Client: The target is a type II toxin-antitoxin system RelE family toxin from Candidatus Nanohaloarchaeota archaeon SVXNc: MEIVVEPGAKQDLKEIEGPVRQTIGKAIENLAEDPLPENSYVIYLPDNTEIQVLKLQEEDRNSKLNHRVTYDIVENDHVRVYGVFSRQSGYQNIKQNTAKRVE

My starting minibinder, the first template, is: SIEENRRRHKKLFKKQLSEILSRIDNGETTIPVNLVDNAMDTLLLISPSIPEEDVIKLDSYFNKLYDGKKLTEDEVAVLRKHAQ

Predicted complex (target, then binder):
């Protein structure tokens, strides 16, 4: 399955430190083989659009990895990645920016 | 159904909050980051079912707990409100 990274998500990734960005990039690539991994879940945007969220977190308070990747699975053909957000940036940032990019 | 799924996760959120509150009430200096992070994810999923003001507050308070900071009594009261 192909991975399509939207321009907003590419920009999100550019703003993340190299080692953390590489870990996230690998996790996104793995969606090509497993688009619904155990560390994913569904949320709904204000218009009830269904969006997948990939949870990336390490059990270490000092780890810089605590991120959410928003994506969907388009017609069983490809995965489309809308955004890559630090969870600490807040739930509104995650939902609002994803909604703008889905349009 | 979307509504049934939200109801199930709202129950899960109450359980997560109760565990966090129990640790706070027992005087624990830091809350396990996985417990806090799981509550943050559940909040994101159930947020349409909670008043926007309270979602913003809870999200901020979870960030404090994730950073190993203590909540004030007023902040804890918001967690208790949603745990019942």
């Amino acid at each position: 399955m192909e991975i399509v990274v939207e321009p907003g998500a590419k920009q999100d990734l550019k703003e993340i430190e190299g080692p953390v960005r590489q870990t996230i990039g690998k996790a996104i690539e793995n969606l090509a083989e497993d688009p619904l991994p155990e560390n994913s879940y569904v949320i709904y945007l204000p218009d009830n659009t269904e969006i997948q969220v990939l949870k990336l977190q390490e059990e270490d308070r000092n780890s810089k990895l605590n991120h959410r990747v928003t994506y969907d699975i388009v017609e069983n053909d490809h995965v489309r990645v809308y955004g890559v957000f630090s969870r600490q940036s807040g739930y509104q940032n995650i939902k609002q920016n994803t909604a703008k990019r889905v349009e | 159904s979307i509504e049934e799924n939200r109801r199930r996760h709202k129950k899960l959120f109450k359980k997560q909050l109760s565990e966090i509150l129990s640790r706070i009430d027992n005087g624990e200096t830091t809350i396990p980051v996985n417990l806090v992070d799981n509550a943050m994810d559940t909040l994101l999923l159930i947020s349409p079912s909670i008043p926007e003001e309270d979602v913003i507050k809870l999200d901020s308070y979870f960030n404090k707990l994730y950073d190993g900071k203590k909540l004030t009594e007023d902040e804890v009261a918001v967690l208790r409100k949603h745990a019942q």

What is the site like?

Consultant: The target's strands present Tyr41, Ile43 and Tyr44, along with basic Lys55 and Arg68. A loop supplies Glu59 and Arg61, and a helical region adds Arg87, Tyr91 and Lys95. All structures and outcomes here are computed, with no lab measurement.

Client: Does the M40Q mutant show enhanced affinity over the template?

Consultant: No, predicted affinity is diminished. Met40, in binder helix 2, rests against target Arg87 and hydrogen-bonds to it through the backbone. With glutamine, no reliable binding arrangement emerges.

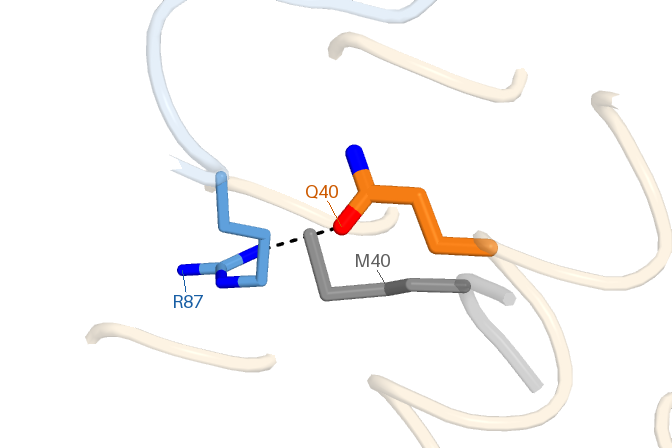
M40Q beside target Arg87, with the old side chain gray, the new one orange and target residues blue. Here and below, any dashes link polar atoms that lie close in one sampled model; the text goes by what most predictions agree on, which may be fewer bonds.

Client: Summarise the binding consequence of N5F.

Consultant: Enhanced predicted binding. Asn5, in binder helix 1, has no steady partner, whereas phenylalanine lies against target Tyr44, plausibly burying aromatic surface. Binder Ile2 and Arg6 also gain contacts with target Asn48. This becomes the template.

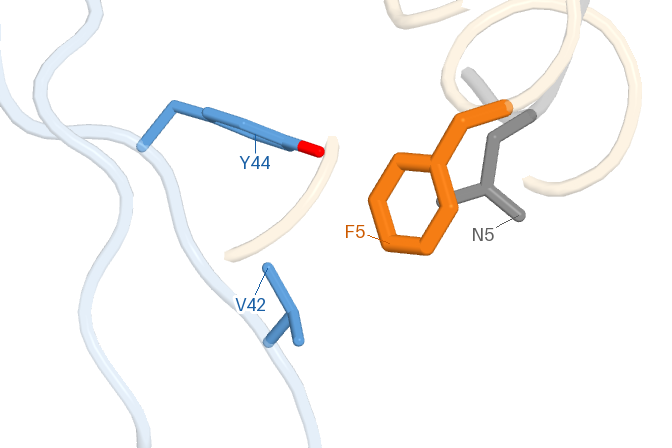
N5F with target Val42 and Tyr44.

Client: What is the net effect of M40Q on this template?

Consultant: A net loss in modelled binding. Replacing the methionine that meets target Arg87 again leaves the binder's placement uncertain, so Met40 stays.

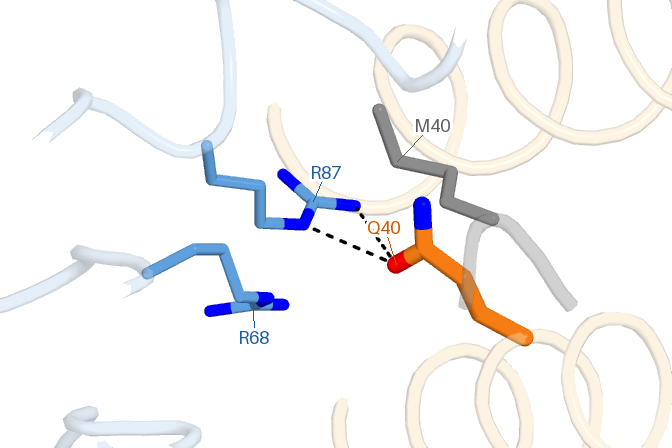
M40Q with target Arg68 and Arg87.

Client: Tighter or looser binding after V55Y?

Consultant: Much looser, by prediction. Val55, in binder helix 3, nestles against target Tyr91. The mutant has no dependable fit, perhaps because tyrosine is too bulky there.

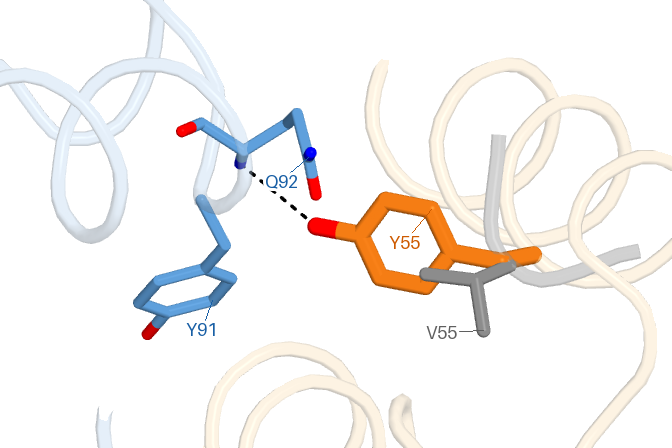
V55Y with target Tyr91 and Gln92.

Client: Would D37S be a step backward?

Consultant: No, a predicted step forward. In binder helix 2, Asp37 forms salt bridges with target Lys55 and Arg68 and a hydrogen bond with target Asn66. Serine instead hydrogen-bonds to target Lys55, Gln57 and Arg68. A smaller polar group may fit this cluster better, even without the charge. The template takes D37S.

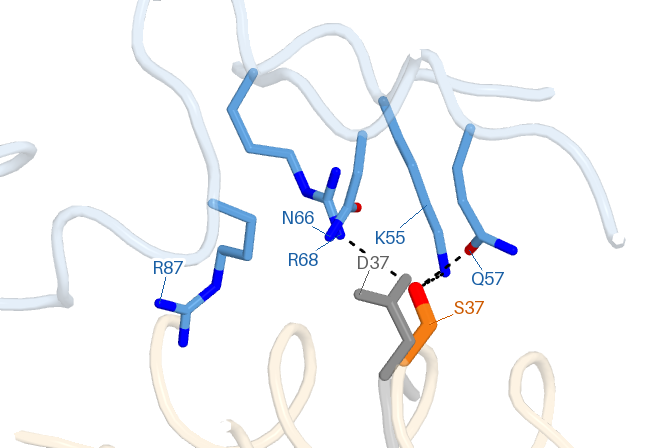
D37S with target Lys55, Gln57, Asn66 and Arg68.

Client: Does D41N enhance affinity?

Consultant: No, expected affinity is greatly diminished. Asp41, in binder helix 2, hydrogen-bonds to target Tyr41 and pairs with target Lys55 and Arg68. Asparagine is similar in size but neutral, and yields no convincing complex, suggesting the charge matters.

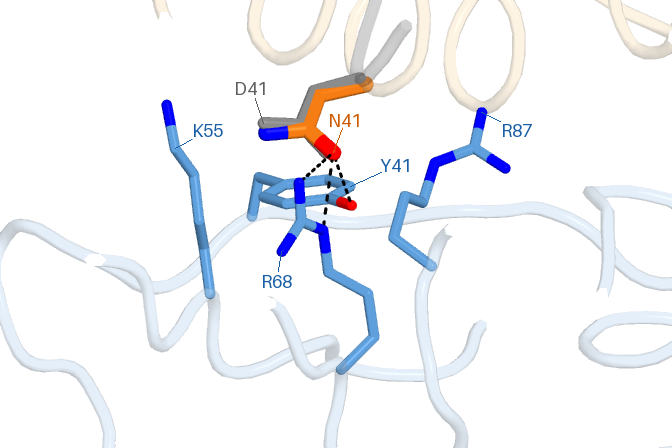
D41N with target Tyr41, Lys55 and Arg68.

Client: Sum up what L44K/Y66R does to binding.

Consultant: Sharply reduced binding is predicted, with no settled placement. Binder Leu44 touches target Arg87, Tyr91 and Lys95, while binder Tyr66, in helix 3, meets target Arg61 and Asn66. These basic surroundings may repel added positive charges, but neither edit can be blamed alone.

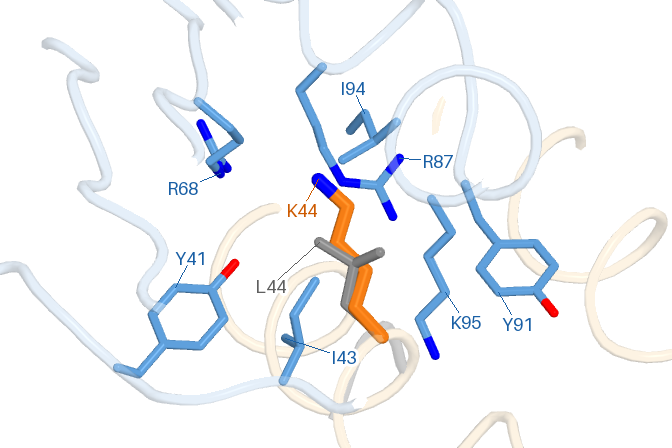
L44K, laid onto the earlier design's pose, with target Arg87, Tyr91 and Lys95.

Client: What is the net effect of V33S?

Consultant: A net loss in computed binding. Val33, in binder helix 2, leans on target Glu59 and Arg61. Serine keeps the latter contact but swaps the former for a hydrogen bond to that residue's backbone, and binder Ser37 loses its bond to target Arg68. Nonpolar packing seems more useful here.

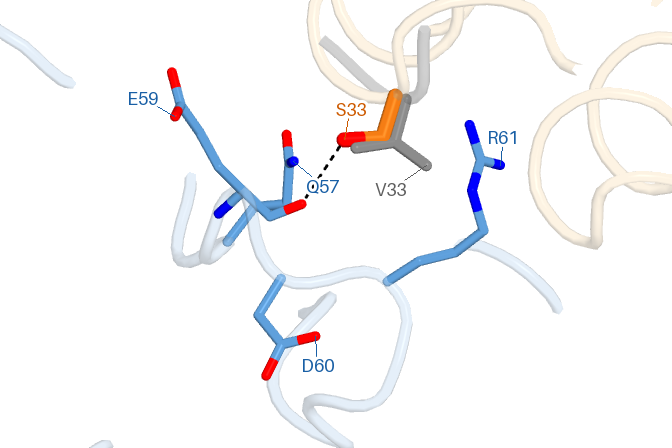
V33S with target Glu59 and Arg61.

Client: Tighter or looser after T30L/P48N?

Consultant: Tighter, as modelled. In a binder loop, Thr30 only grazes target Arg61, whereas leucine settles against it. In helix 2, binder Pro48 hardly reaches target Lys95, whereas asparagine hydrogen-bonds to it and to the backbone of target Tyr44 and Leu45. Either edit could be responsible, and both enter the template.

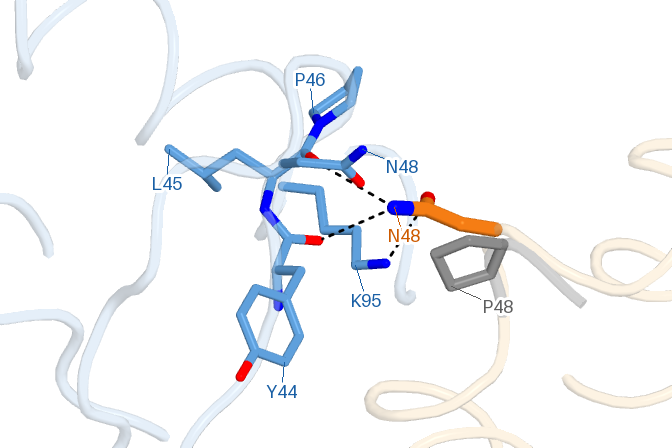
P48N with target Tyr44, Leu45 and Lys95.

Client: Would D41Y/L65K be a step backward?

Consultant: Yes, predicted binding worsens greatly, and the docking becomes uncertain. Tyrosine removes the binder's charge pairing with target Lys55 and Arg68. Lysine adds positive charge in helix 3, where binder Leu65's backbone bonds to target Arg61. Both could hurt.

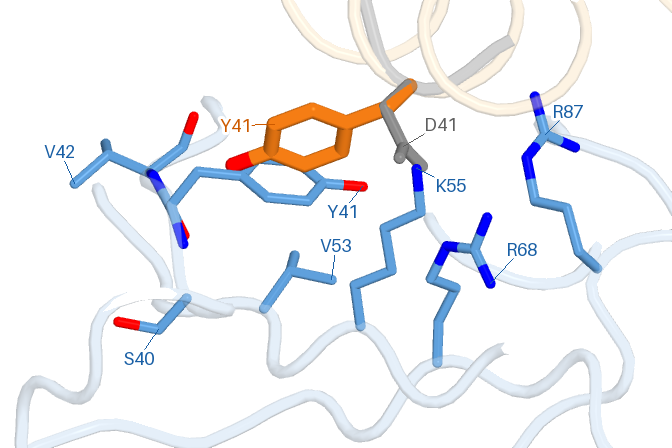
D41Y, laid onto the earlier design's pose, with target Tyr41, Lys55 and Arg68.

Client: Does the L44Y mutant show enhanced affinity?

Consultant: No, computed affinity is much diminished. Like binder Leu44, tyrosine contacts target Ile43, Tyr91 and Lys95. It also reaches target Ile94, but its backbone bond to target Lys95 disappears, as does binder Asn48's bond to target Leu45. The larger ring may disturb a close fit.

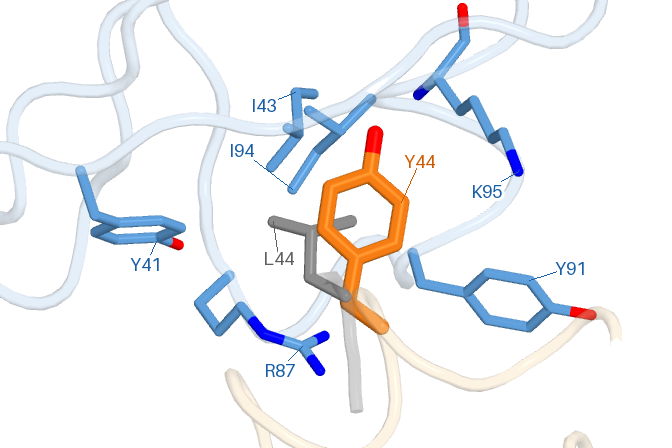
L44Y with target Ile43, Tyr91, Ile94 and Lys95.

Client: Summarise the consequence of P32A/L44A.

Consultant: Strongly reduced predicted binding. Binder loop position 32 only brushes target Arg61 either way. Ala44 retains just target Tyr91 among leucine's partners, and binder Ser47, Asn48 and Val55 lose contacts too. Lost hydrophobic bulk is a likely cause, though removing the proline may contribute.

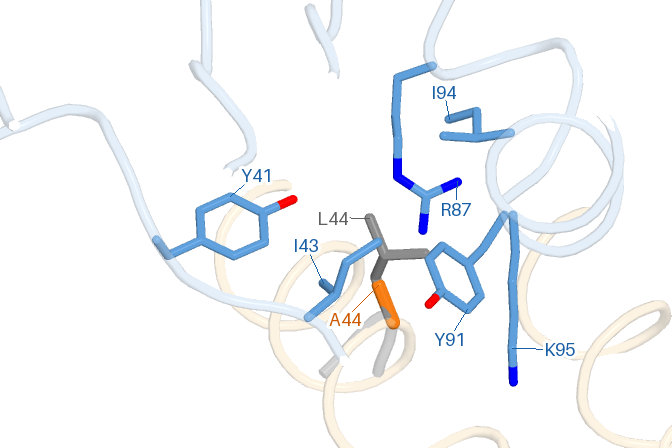
L44A with target Ile43, Tyr91 and Lys95.

Client: What net effect does N34K have?

Consultant: Essentially none on predicted binding. Asn34, in binder helix 2, hydrogen-bonds to target Gln57 and Glu59. Lysine merely lies against that glutamate, so the bonds may be dispensable or offset by charge attraction. The template keeps Asn34.

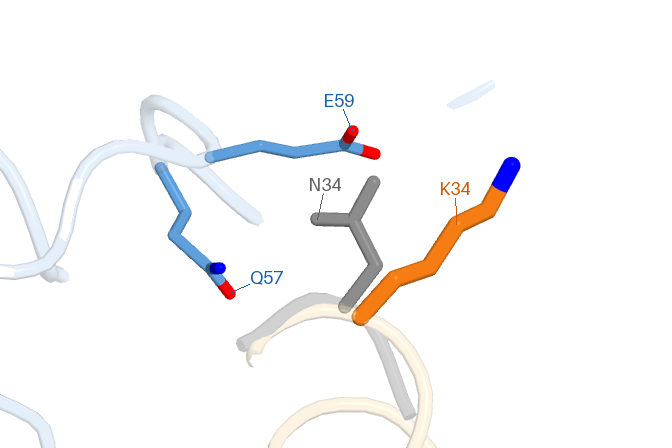
N34K with target Gln57 and Glu59.

Client: Tighter or looser with D41N on the current template?

Consultant: Far looser, by prediction. Binder Asn41 hydrogen-bonds to target Tyr41 and Arg68, but the salt bridges are gone, and binder Asn34 loses its bond to target Gln57. Hydrogen bonding apparently cannot replace the charge.

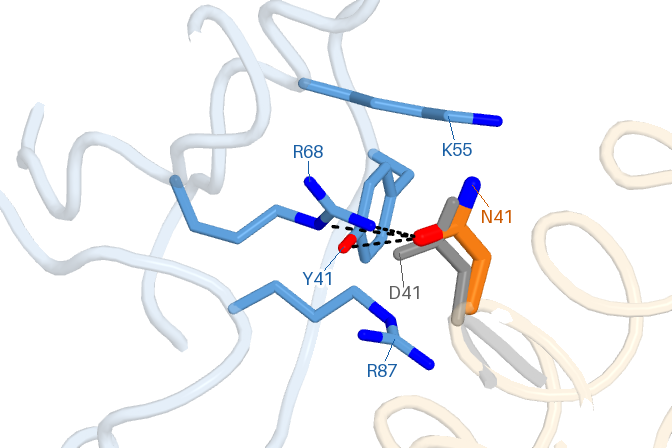
D41N with target Tyr41, Lys55 and Arg68.

Client: Would M40Q be a step backward on this template?

Consultant: No, a step forward in modelled binding. Glutamine keeps methionine's contacts with target Arg87, and binder Asp41 gains a salt bridge to that arginine, while binder Asn48 loses its bond to target Leu45. The intervening D37S/T30L/P48N edits presumably let glutamine fit, though the contacts don't fully explain the reversal. M40Q is carried forward.

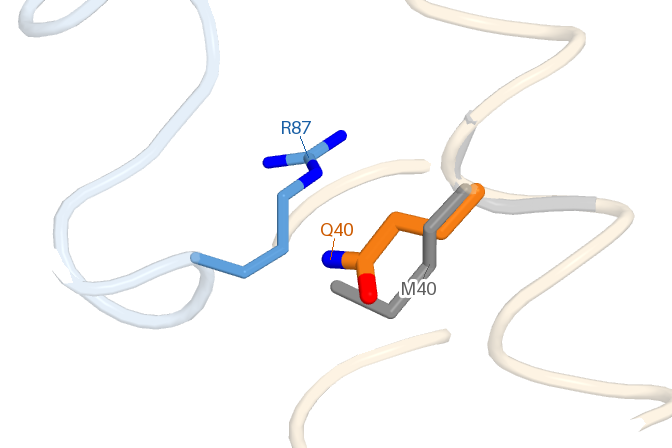
M40Q with target Arg87.

Client: Does D59W improve affinity over the template?

Consultant: No, predicted affinity falls steeply. Asp59, in binder helix 3, forms a salt bridge with target Arg87. Tryptophan instead bonds to the target's backbone and covers target Gly90, Tyr91 and Ile94, while binder Gln40 and Asp41 lose their bonds to target Arg87. Extra packing seems poor compensation for that polar network.

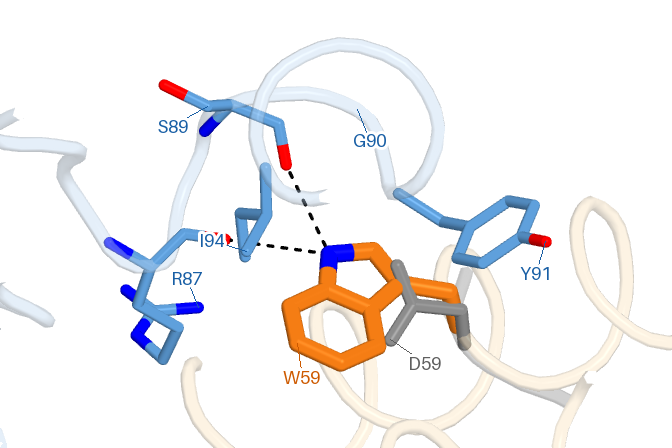
D59W with target Arg87, Gly90, Tyr91 and Ile94.

Client: And the binding consequence of L45Q?

Consultant: Enhanced binding is predicted. Leu45, in binder helix 2, rests on target Tyr41. Glutamine preserves that contact and hydrogen-bonds to the backbone of target Val42, a residue binder Phe5 now touches too. The amide probably suits this strand's available backbone. The template takes L45Q.

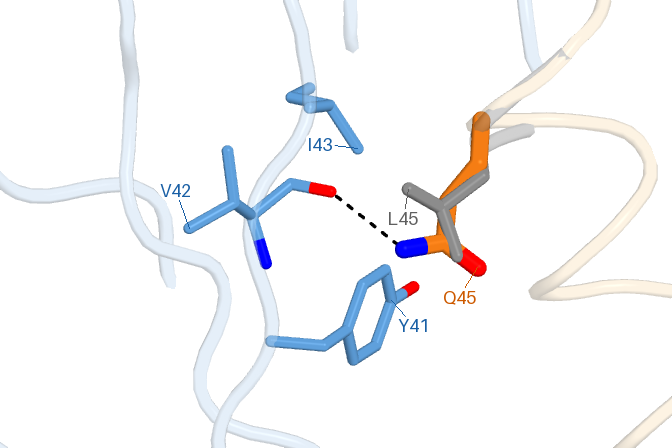
L45Q with target Tyr41, Val42 and Ile43.

Client: Which design is best overall?

Consultant: The N5F/T30L/D37S/M40Q/L45Q/P48N mutant, which has a confidently modelled interface and is predicted to bind far better than the start: SIEEFRRRHKKLFKKQLSEILSRIDNGETLIPVNLVSNAQDTLLQISNSIPEEDVIKLDSYFNKLYDGKKLTEDEVAVLRKHAQ

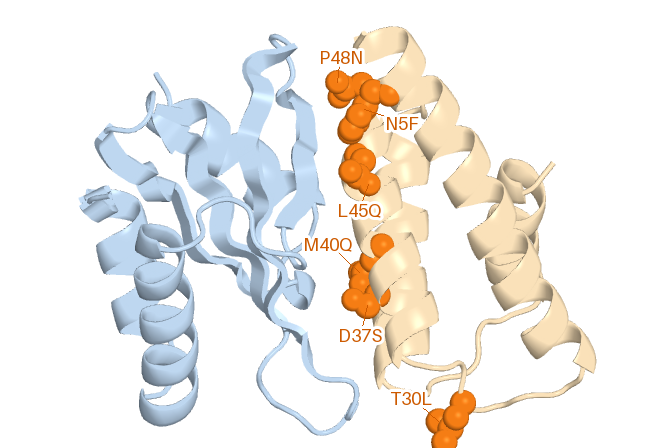
The final complex, target pale blue and binder pale orange, with side chains that differ from the start as orange spheres.

Client: What does this target want from a binder?

Consultant: The predictions favor an interface centred on binder helix 2, with Asp41 facing target Lys55 and Arg68, supported by binder Asp59 facing target Arg87. They favor moderately sized hydrophobic side chains at binder Leu44 and Val55, around target Tyr91, and at binder Val33, against the target's loop. An aromatic ring at binder position 5 suits target Tyr44.

Neutral hydrogen-bonding groups do well at binder Ser37 and Gln45. Binder Leu30 and Asn48 are supported only as a pair, and Gln40 helps only in the later background.

The predictions argue against removing the binder's acids at 41 or 59, putting tyrosine at 44 or 55, or using serine at 33. Less certainly, since those edits come paired with others, they also disfavor shrinking binder Leu44 or adding positive charge beside the target's basic residues.